Engineer: Which surface of cytochrome c does this minibinder cover? The target sequence is MRILNRRFGLLMVAAFGCVFAGGCKPLPPSKPAALWSPEEARGAQVYQAYCAKCHYPTTTRGMKGPGLQAITKVKAMPSGAPPTDERLTATILRGRGMMPATQLTDDQLQDLLAYLHSL
The starting binder is MSAEELIEKLKKFRKENPKPSYRKLFLFLEDEFGGDIDSEVSDEIMEIIMKNPENADKLIEELLKRNQ

Analyst: It covers a mostly helical patch, with the target's Asp85, Glu86, Arg87, Arg94 and Asp106 surrounding uncharged Thr89, Ala90 and Leu93. The binder meets it mainly through helices 2 and 3. All structures here are models, so every effect on binding is a prediction, not a measurement. Residues we number above 80 belong to the target, and the rest to the binder.

Engineer: What does Arg23His do in helix 2?

Analyst: It ranks far worse than the starting design, our initial reference. Arg23 hydrogen-bonds to the target's Leu104 backbone and lies against Thr105 and Asp106. Histidine may be too short to do that, and the variant has no reliable pose.

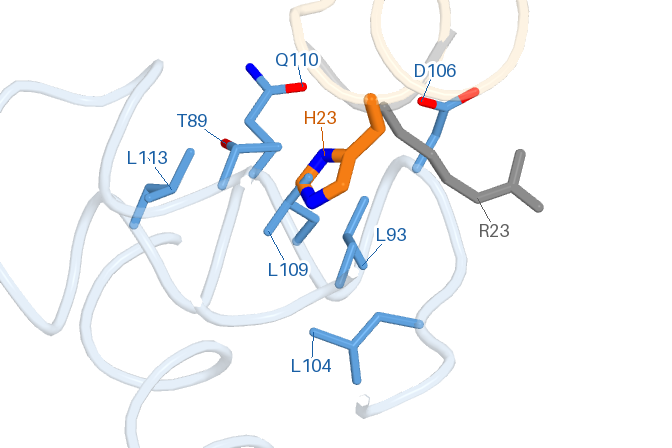
Arg23His overlaid on the earlier pose near Leu104 and Asp106, with the old side chain gray, the new one orange and target residues blue. Throughout, dashed lines are the polar contacts of just the one model drawn; the discussion ignores those that don't recur across predictions.

Engineer: How about Tyr22Gln, Ser42Gly and Glu44Asp together?

Analyst: That variant ranks better and becomes the reference. In helix 2, Gln22 keeps tyrosine's packing against the target's Asp85, Glu86, Thr89 and Leu113, but hydrogen-bonds to Glu86 instead of Asp85. In helix 3, Gly42 gives up a marginal touch on Arg94, while Asp44 forms a salt bridge with Arg87, which glutamate only grazed. Phe26 gains contact with Thr89, and Glu47 loses its Thr84 hydrogen bond and Arg87 packing. No single substitution can take the credit.

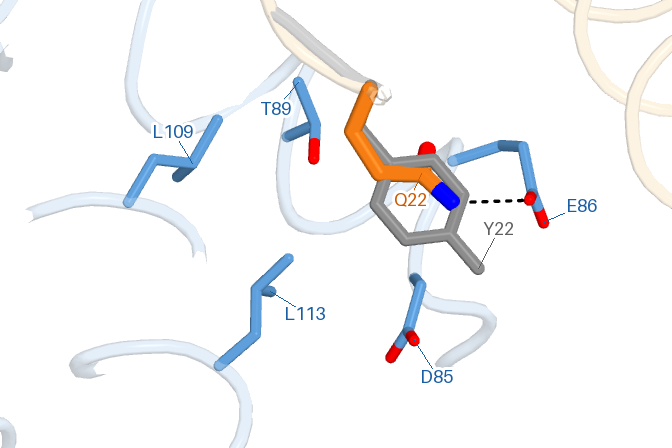
Tyr22Gln beside the target's Asp85, Glu86, Thr89 and Leu113.

Engineer: What happens with Glu30Arg in helix 2?

Analyst: It is predicted to stabilize the complex and is carried forward. Glu30 has a salt bridge with the target's Arg94, whereas arginine makes no lasting target contact, so the contacts don't explain the gain.

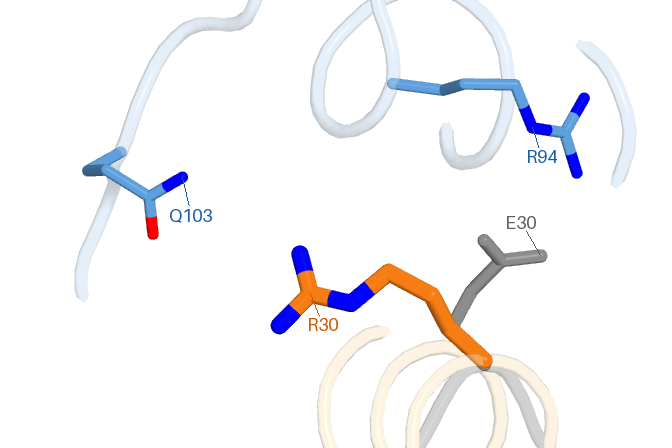
Glu30Arg with the target's Arg94 and Gln103.

Engineer: And Leu6Ile, in helix 1?

Analyst: This variant ranks higher and is the new reference. Neither side chain has a steady contact with the target. An effect on the binder's own packing is possible, but that is inference.

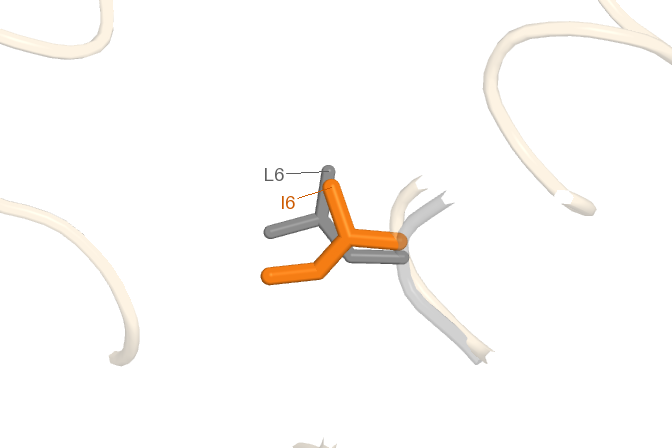
Leu6Ile, with no target residue close enough to draw.

Engineer: What if Arg30Glu puts the glutamate back?

Analyst: It ranks far lower, so Arg30 stays. The salt bridge with the target's Arg94 returns, yet both comparisons favor arginine. An attractive charge pair does not guarantee a better design.

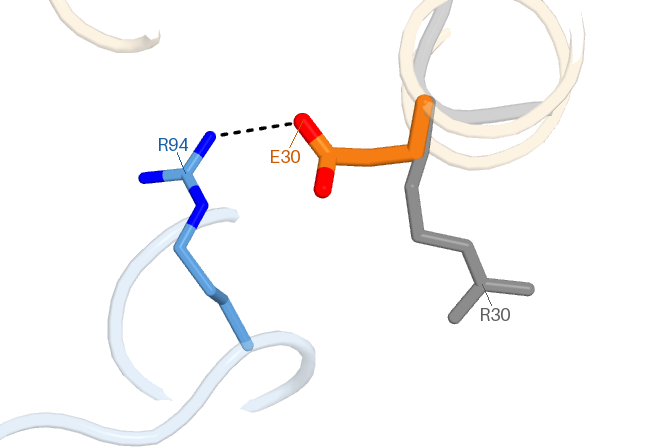
Arg30Glu next to the target's Arg94.

Engineer: How does Arg23Ile fare?

Analyst: It is predicted to destabilize the complex substantially. Isoleucine touches the target's Thr105 and Leu109, but its side chain cannot hydrogen-bond to Leu104, and the Asp106 contact disappears. Gln22 also trades its Glu86 hydrogen bond for one to Thr89. Together with histidine, this suggests the site needs a long hydrogen-bond donor.

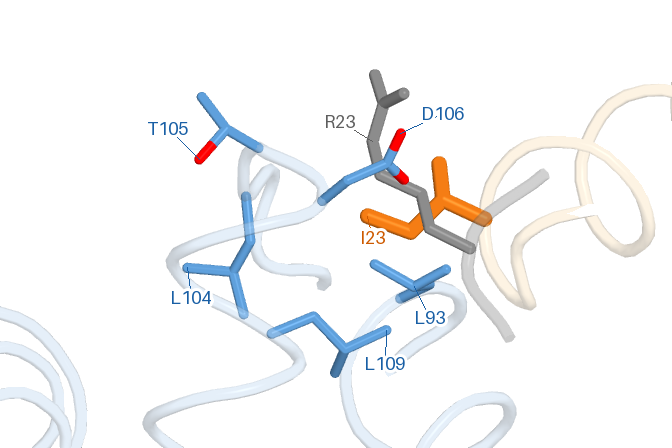
Arg23Ile among the target's Leu104, Thr105, Asp106 and Leu109.

Engineer: What about Phe26Trp in helix 2?

Analyst: That ranks much worse. Phe26 rests on the target's Thr89, Ala90, Leu93 and Arg94, while the tryptophan variant cannot be placed with confidence. The larger ring may not fit this largely nonpolar spot.

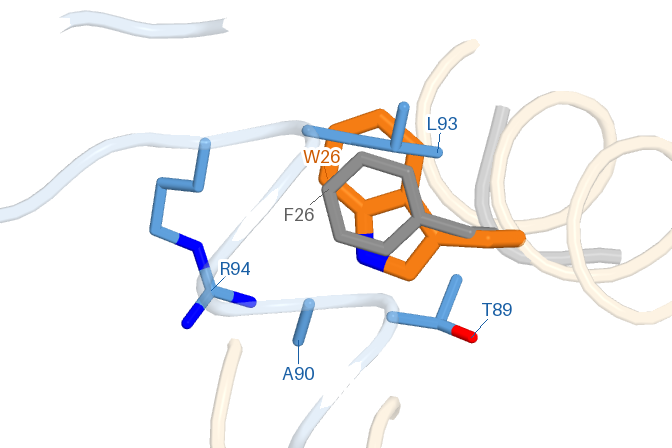
Phe26Trp against the target's Thr89, Ala90, Leu93 and Arg94.

Engineer: And Glu40Leu in helix 3?

Analyst: It is predicted to be highly damaging. Glu40 forms a salt bridge with the target's Arg87, and with leucine the pose becomes uncertain. A nonpolar side chain is probably a poor neighbor for that positive charge.

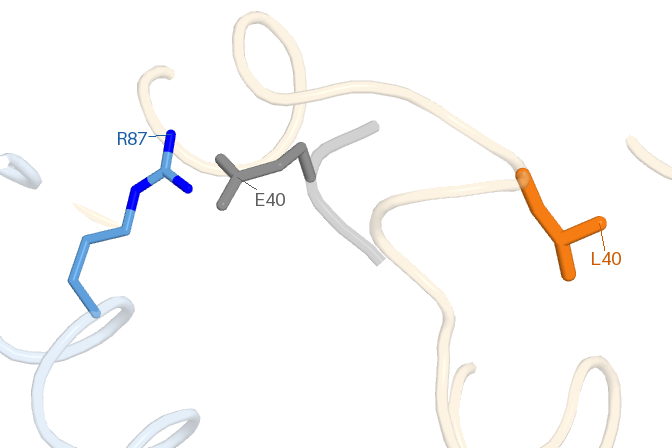
Glu40Leu overlaid on the earlier pose beside the target's Arg87.

Engineer: Suppose Arg30Glu comes with Lys51Pro and Ile60Leu?

Analyst: The combination ranks far lower and has no dependable pose. Of the original residues, only Lys51 holds a target contact, with Thr84; Ile60 sits in helix 4. Proline could disrupt helix 3, but Arg30Glu already does badly alone, so the blame cannot be divided.

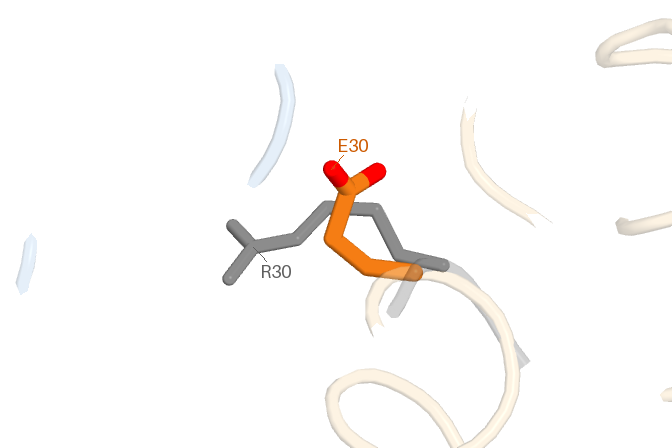
Arg30Glu overlaid on the earlier pose, with no target residue near enough to show.

Engineer: What does Met46Asn do in helix 3?

Analyst: It ranks far worse. Methionine lies against the target's Glu86 and Thr89, while asparagine reaches only Glu86. Gln22 also loses its Glu86 hydrogen bond and its packing with Asp85 and Leu113. The longer, nonpolar methionine may support that whole cluster.

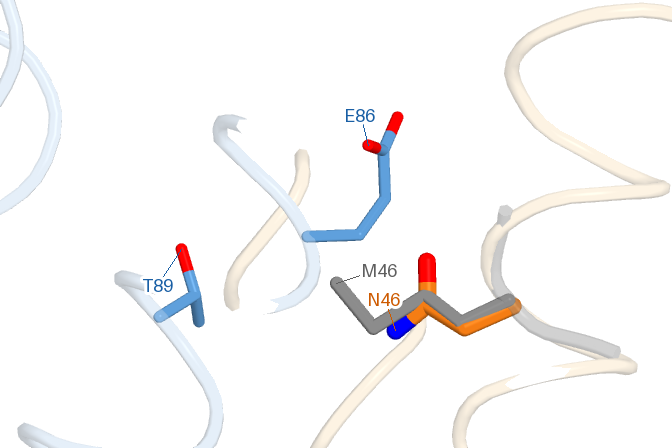
Met46Asn with the target's Glu86 and Thr89.

Engineer: And Met50His, a turn along that helix?

Analyst: It is predicted to be advantageous and joins the reference. Histidine keeps methionine's packing against the target's Glu86 and adds a hydrogen bond to it. That plausibly outweighs the contacts lost between Met46 and Thr89 and between Lys51 and Thr84.

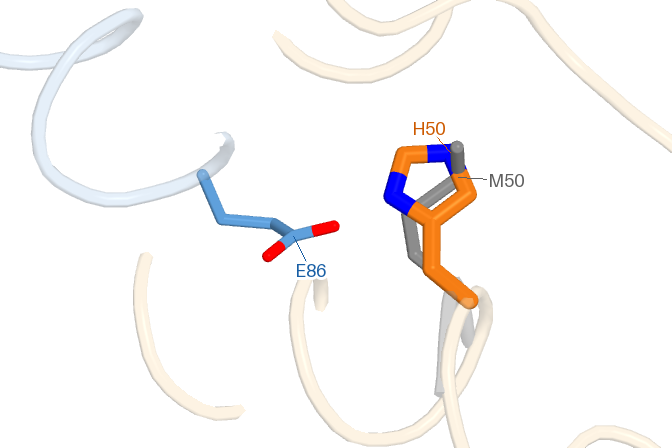
Met50His beside the target's Glu86.

Engineer: How does Phe26Met compare?

Analyst: Much lower in rank, with no trustworthy pose. Methionine is hydrophobic too, but a flexible chain may not reproduce the flat ring's fit over the target's Ala90 and Leu93.

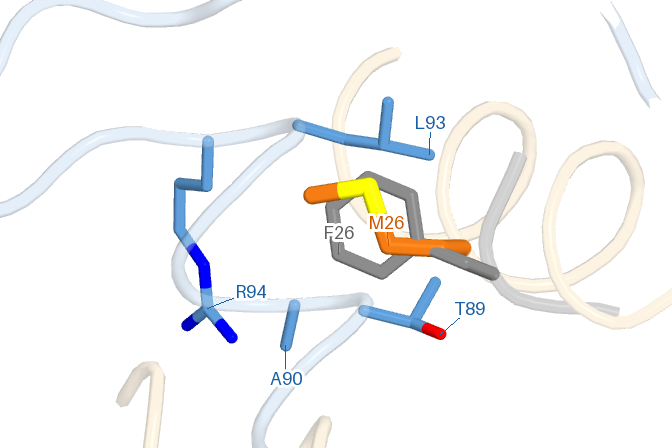
Phe26Met near the target's Thr89, Ala90, Leu93 and Arg94.

Engineer: What about Ser21Asp, Phe26Tyr and Lys51Gln together?

Analyst: They are predicted to destabilize the complex severely, and the pose is unresolved. Ser21, in a loop, hydrogen-bonds to the target's Asp106, which aspartate could repel. Tyrosine adds a hydroxyl where Phe26 meets nonpolar surface, and Lys51 only brushes Thr84 and Glu86. None of these effects is isolated.

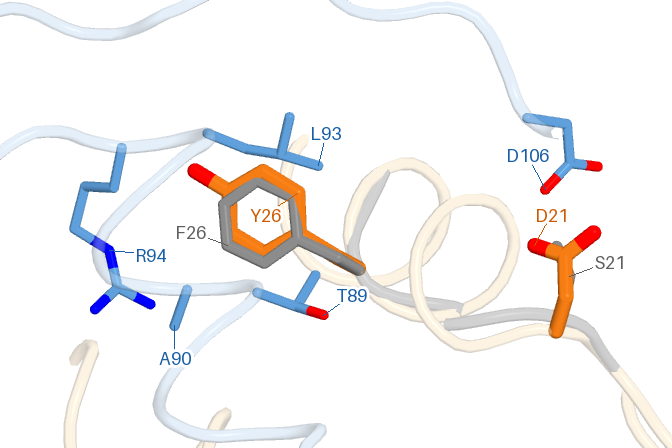
Phe26Tyr and Ser21Asp overlaid on the earlier pose, with the target's Ala90, Leu93, Arg94 and Asp106.

Engineer: And Ser21His alone?

Analyst: It ranks worse. Serine's hydrogen bond to the target's Asp106 goes, and histidine merely grazes Gln110. Arg23 gains a salt bridge with Asp106, but apparently that does not make up for losing the small hydroxyl.

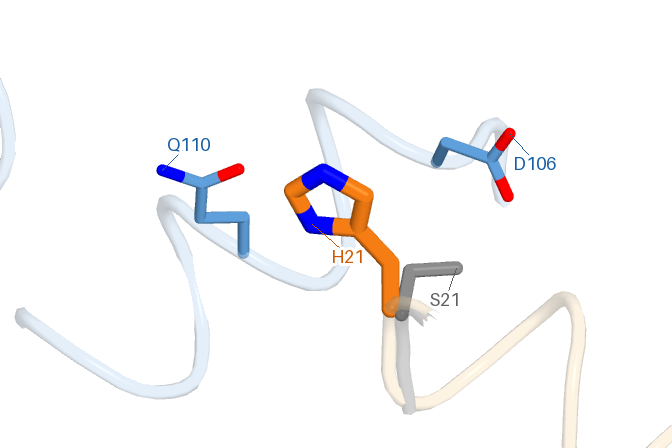
Ser21His with the target's Asp106 and Gln110.

Engineer: What comes of Gln22Arg, Phe26Val and Asp44Glu?

Analyst: This variant ranks far lower. It replaces Gln22's link to the target's Glu86, Phe26's ring over Leu93 and Asp44's pairing with Arg87, and no convincing pose emerges. Valine may be too small, though any of the substitutions could contribute.

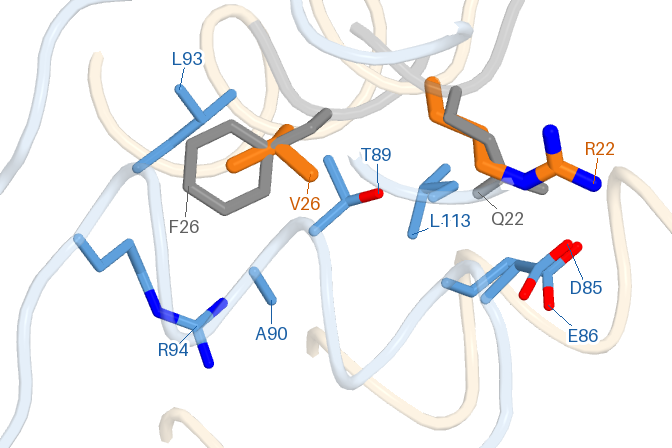
Gln22Arg and Phe26Val near the target's Asp85, Glu86, Thr89, Leu93 and Arg94.

Engineer: And Phe26Val and Asp44Glu with Glu40Lys?

Analyst: That is predicted to be very damaging, again without a reliable pose. Besides removing the ring, it alters both Glu40 and Asp44, which pair with the target's Arg87. Lysine could repel that arginine, but its share is unknown.

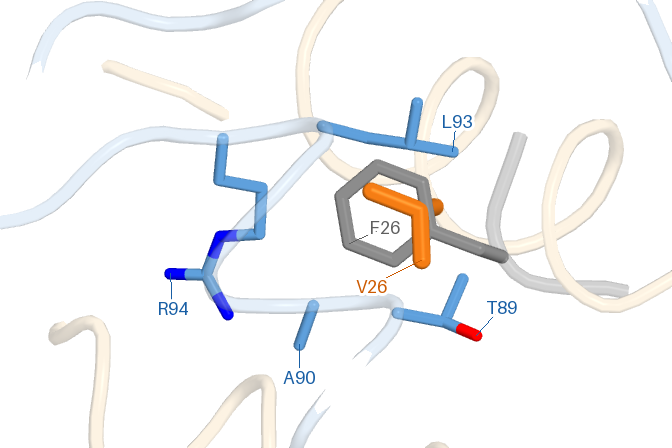
Phe26Val facing the target's Thr89, Ala90, Leu93 and Arg94.

Engineer: What does Glu40Asp do?

Analyst: It is predicted to be tolerated, ranking about level, and the reference keeps Glu40. The shorter aspartate loses the salt bridge and only skims the target's Arg87. Compared with leucine, this suggests that negative charge matters more here than the particular bridge.

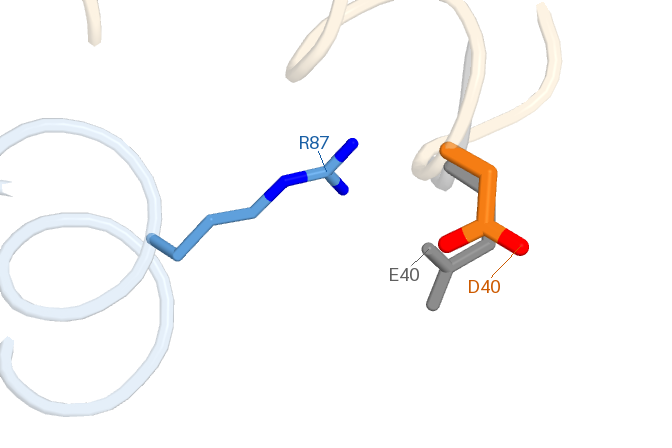
Glu40Asp beside the target's Arg87.

Engineer: How about Gln22Lys?

Analyst: It ranks lower. Lysine still lies against the target's Asp85 and Thr89, but loses Leu113 and the Glu86 hydrogen bond. Phe26 slips off Thr89, while Arg23 picks up Leu93. Even beside acidic residues, glutamine's fit seems more useful than a positive charge.

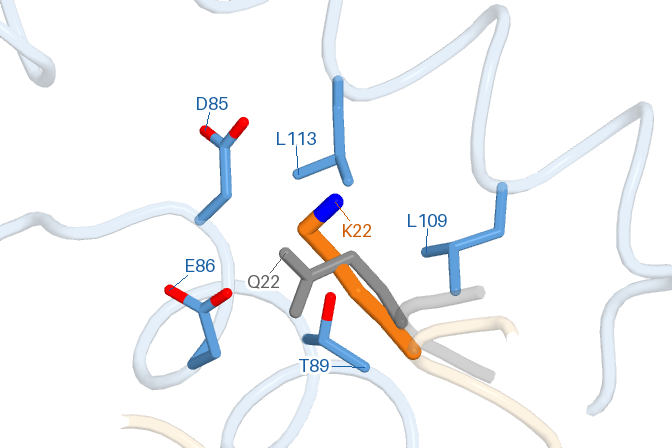
Gln22Lys among the target's Asp85, Glu86, Thr89 and Leu113.

Engineer: And Lys51Phe in helix 3?

Analyst: It ranks far worse and leaves the pose in doubt. Lys51 has only faint contact with the target's Thr84 and Glu86, so the contacts don't explain such a drop. A bulky hydrophobic ring may suit this polar edge poorly.

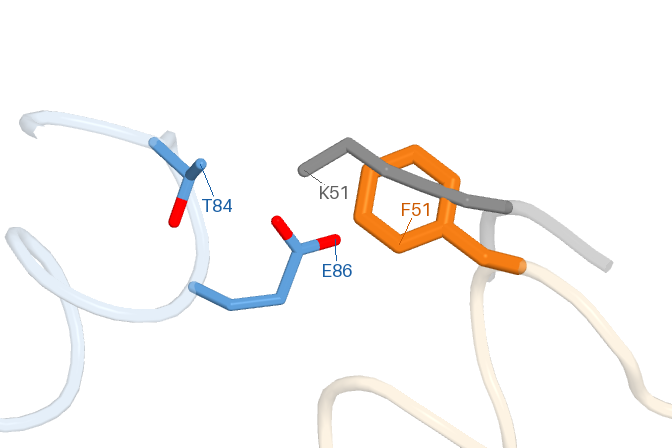
Lys51Phe near the target's Thr84 and Glu86.

Engineer: Which design comes out best overall?

Analyst: The one carrying Leu6Ile, Tyr22Gln, Glu30Arg, Ser42Gly, Glu44Asp and Met50His. It ranks far better than the start, with a confidently predicted interface. Its sequence is MSAEEIIEKLKKFRKENPKPSQRKLFLFLRDEFGGDIDSEVGDDIMEIIHKNPENADKLIEELLKRNQ

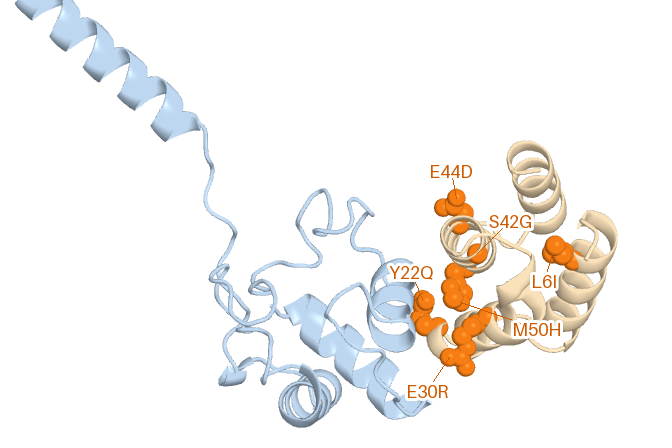
The final complex, with the target pale blue, the binder pale orange and the side chains that differ from the start as orange spheres.

Engineer: So what does this target want from a binder?

Analyst: Around helix 2, the predictions favor Phe26 over the target's Ala90 and Leu93, a long Arg23 reaching the Leu104 backbone, and a small Ser21 bonding to Asp106. The target's Glu86 suits hydrogen-bond donors, Gln22 and His50, with Met46 packed alongside. Its Arg87 suits acidic partners at binder positions 40, 43, 44 and 47, with Asp43 also pairing with Arg94. Arg30 and Ile6 are favored without steady target contact.

The predictions argue against replacing Phe26, shortening Arg23, or putting histidine at 21, lysine at 22, leucine at 40, asparagine at 46 or phenylalanine at 51. They also disfavor glutamate at 30, despite its salt bridge.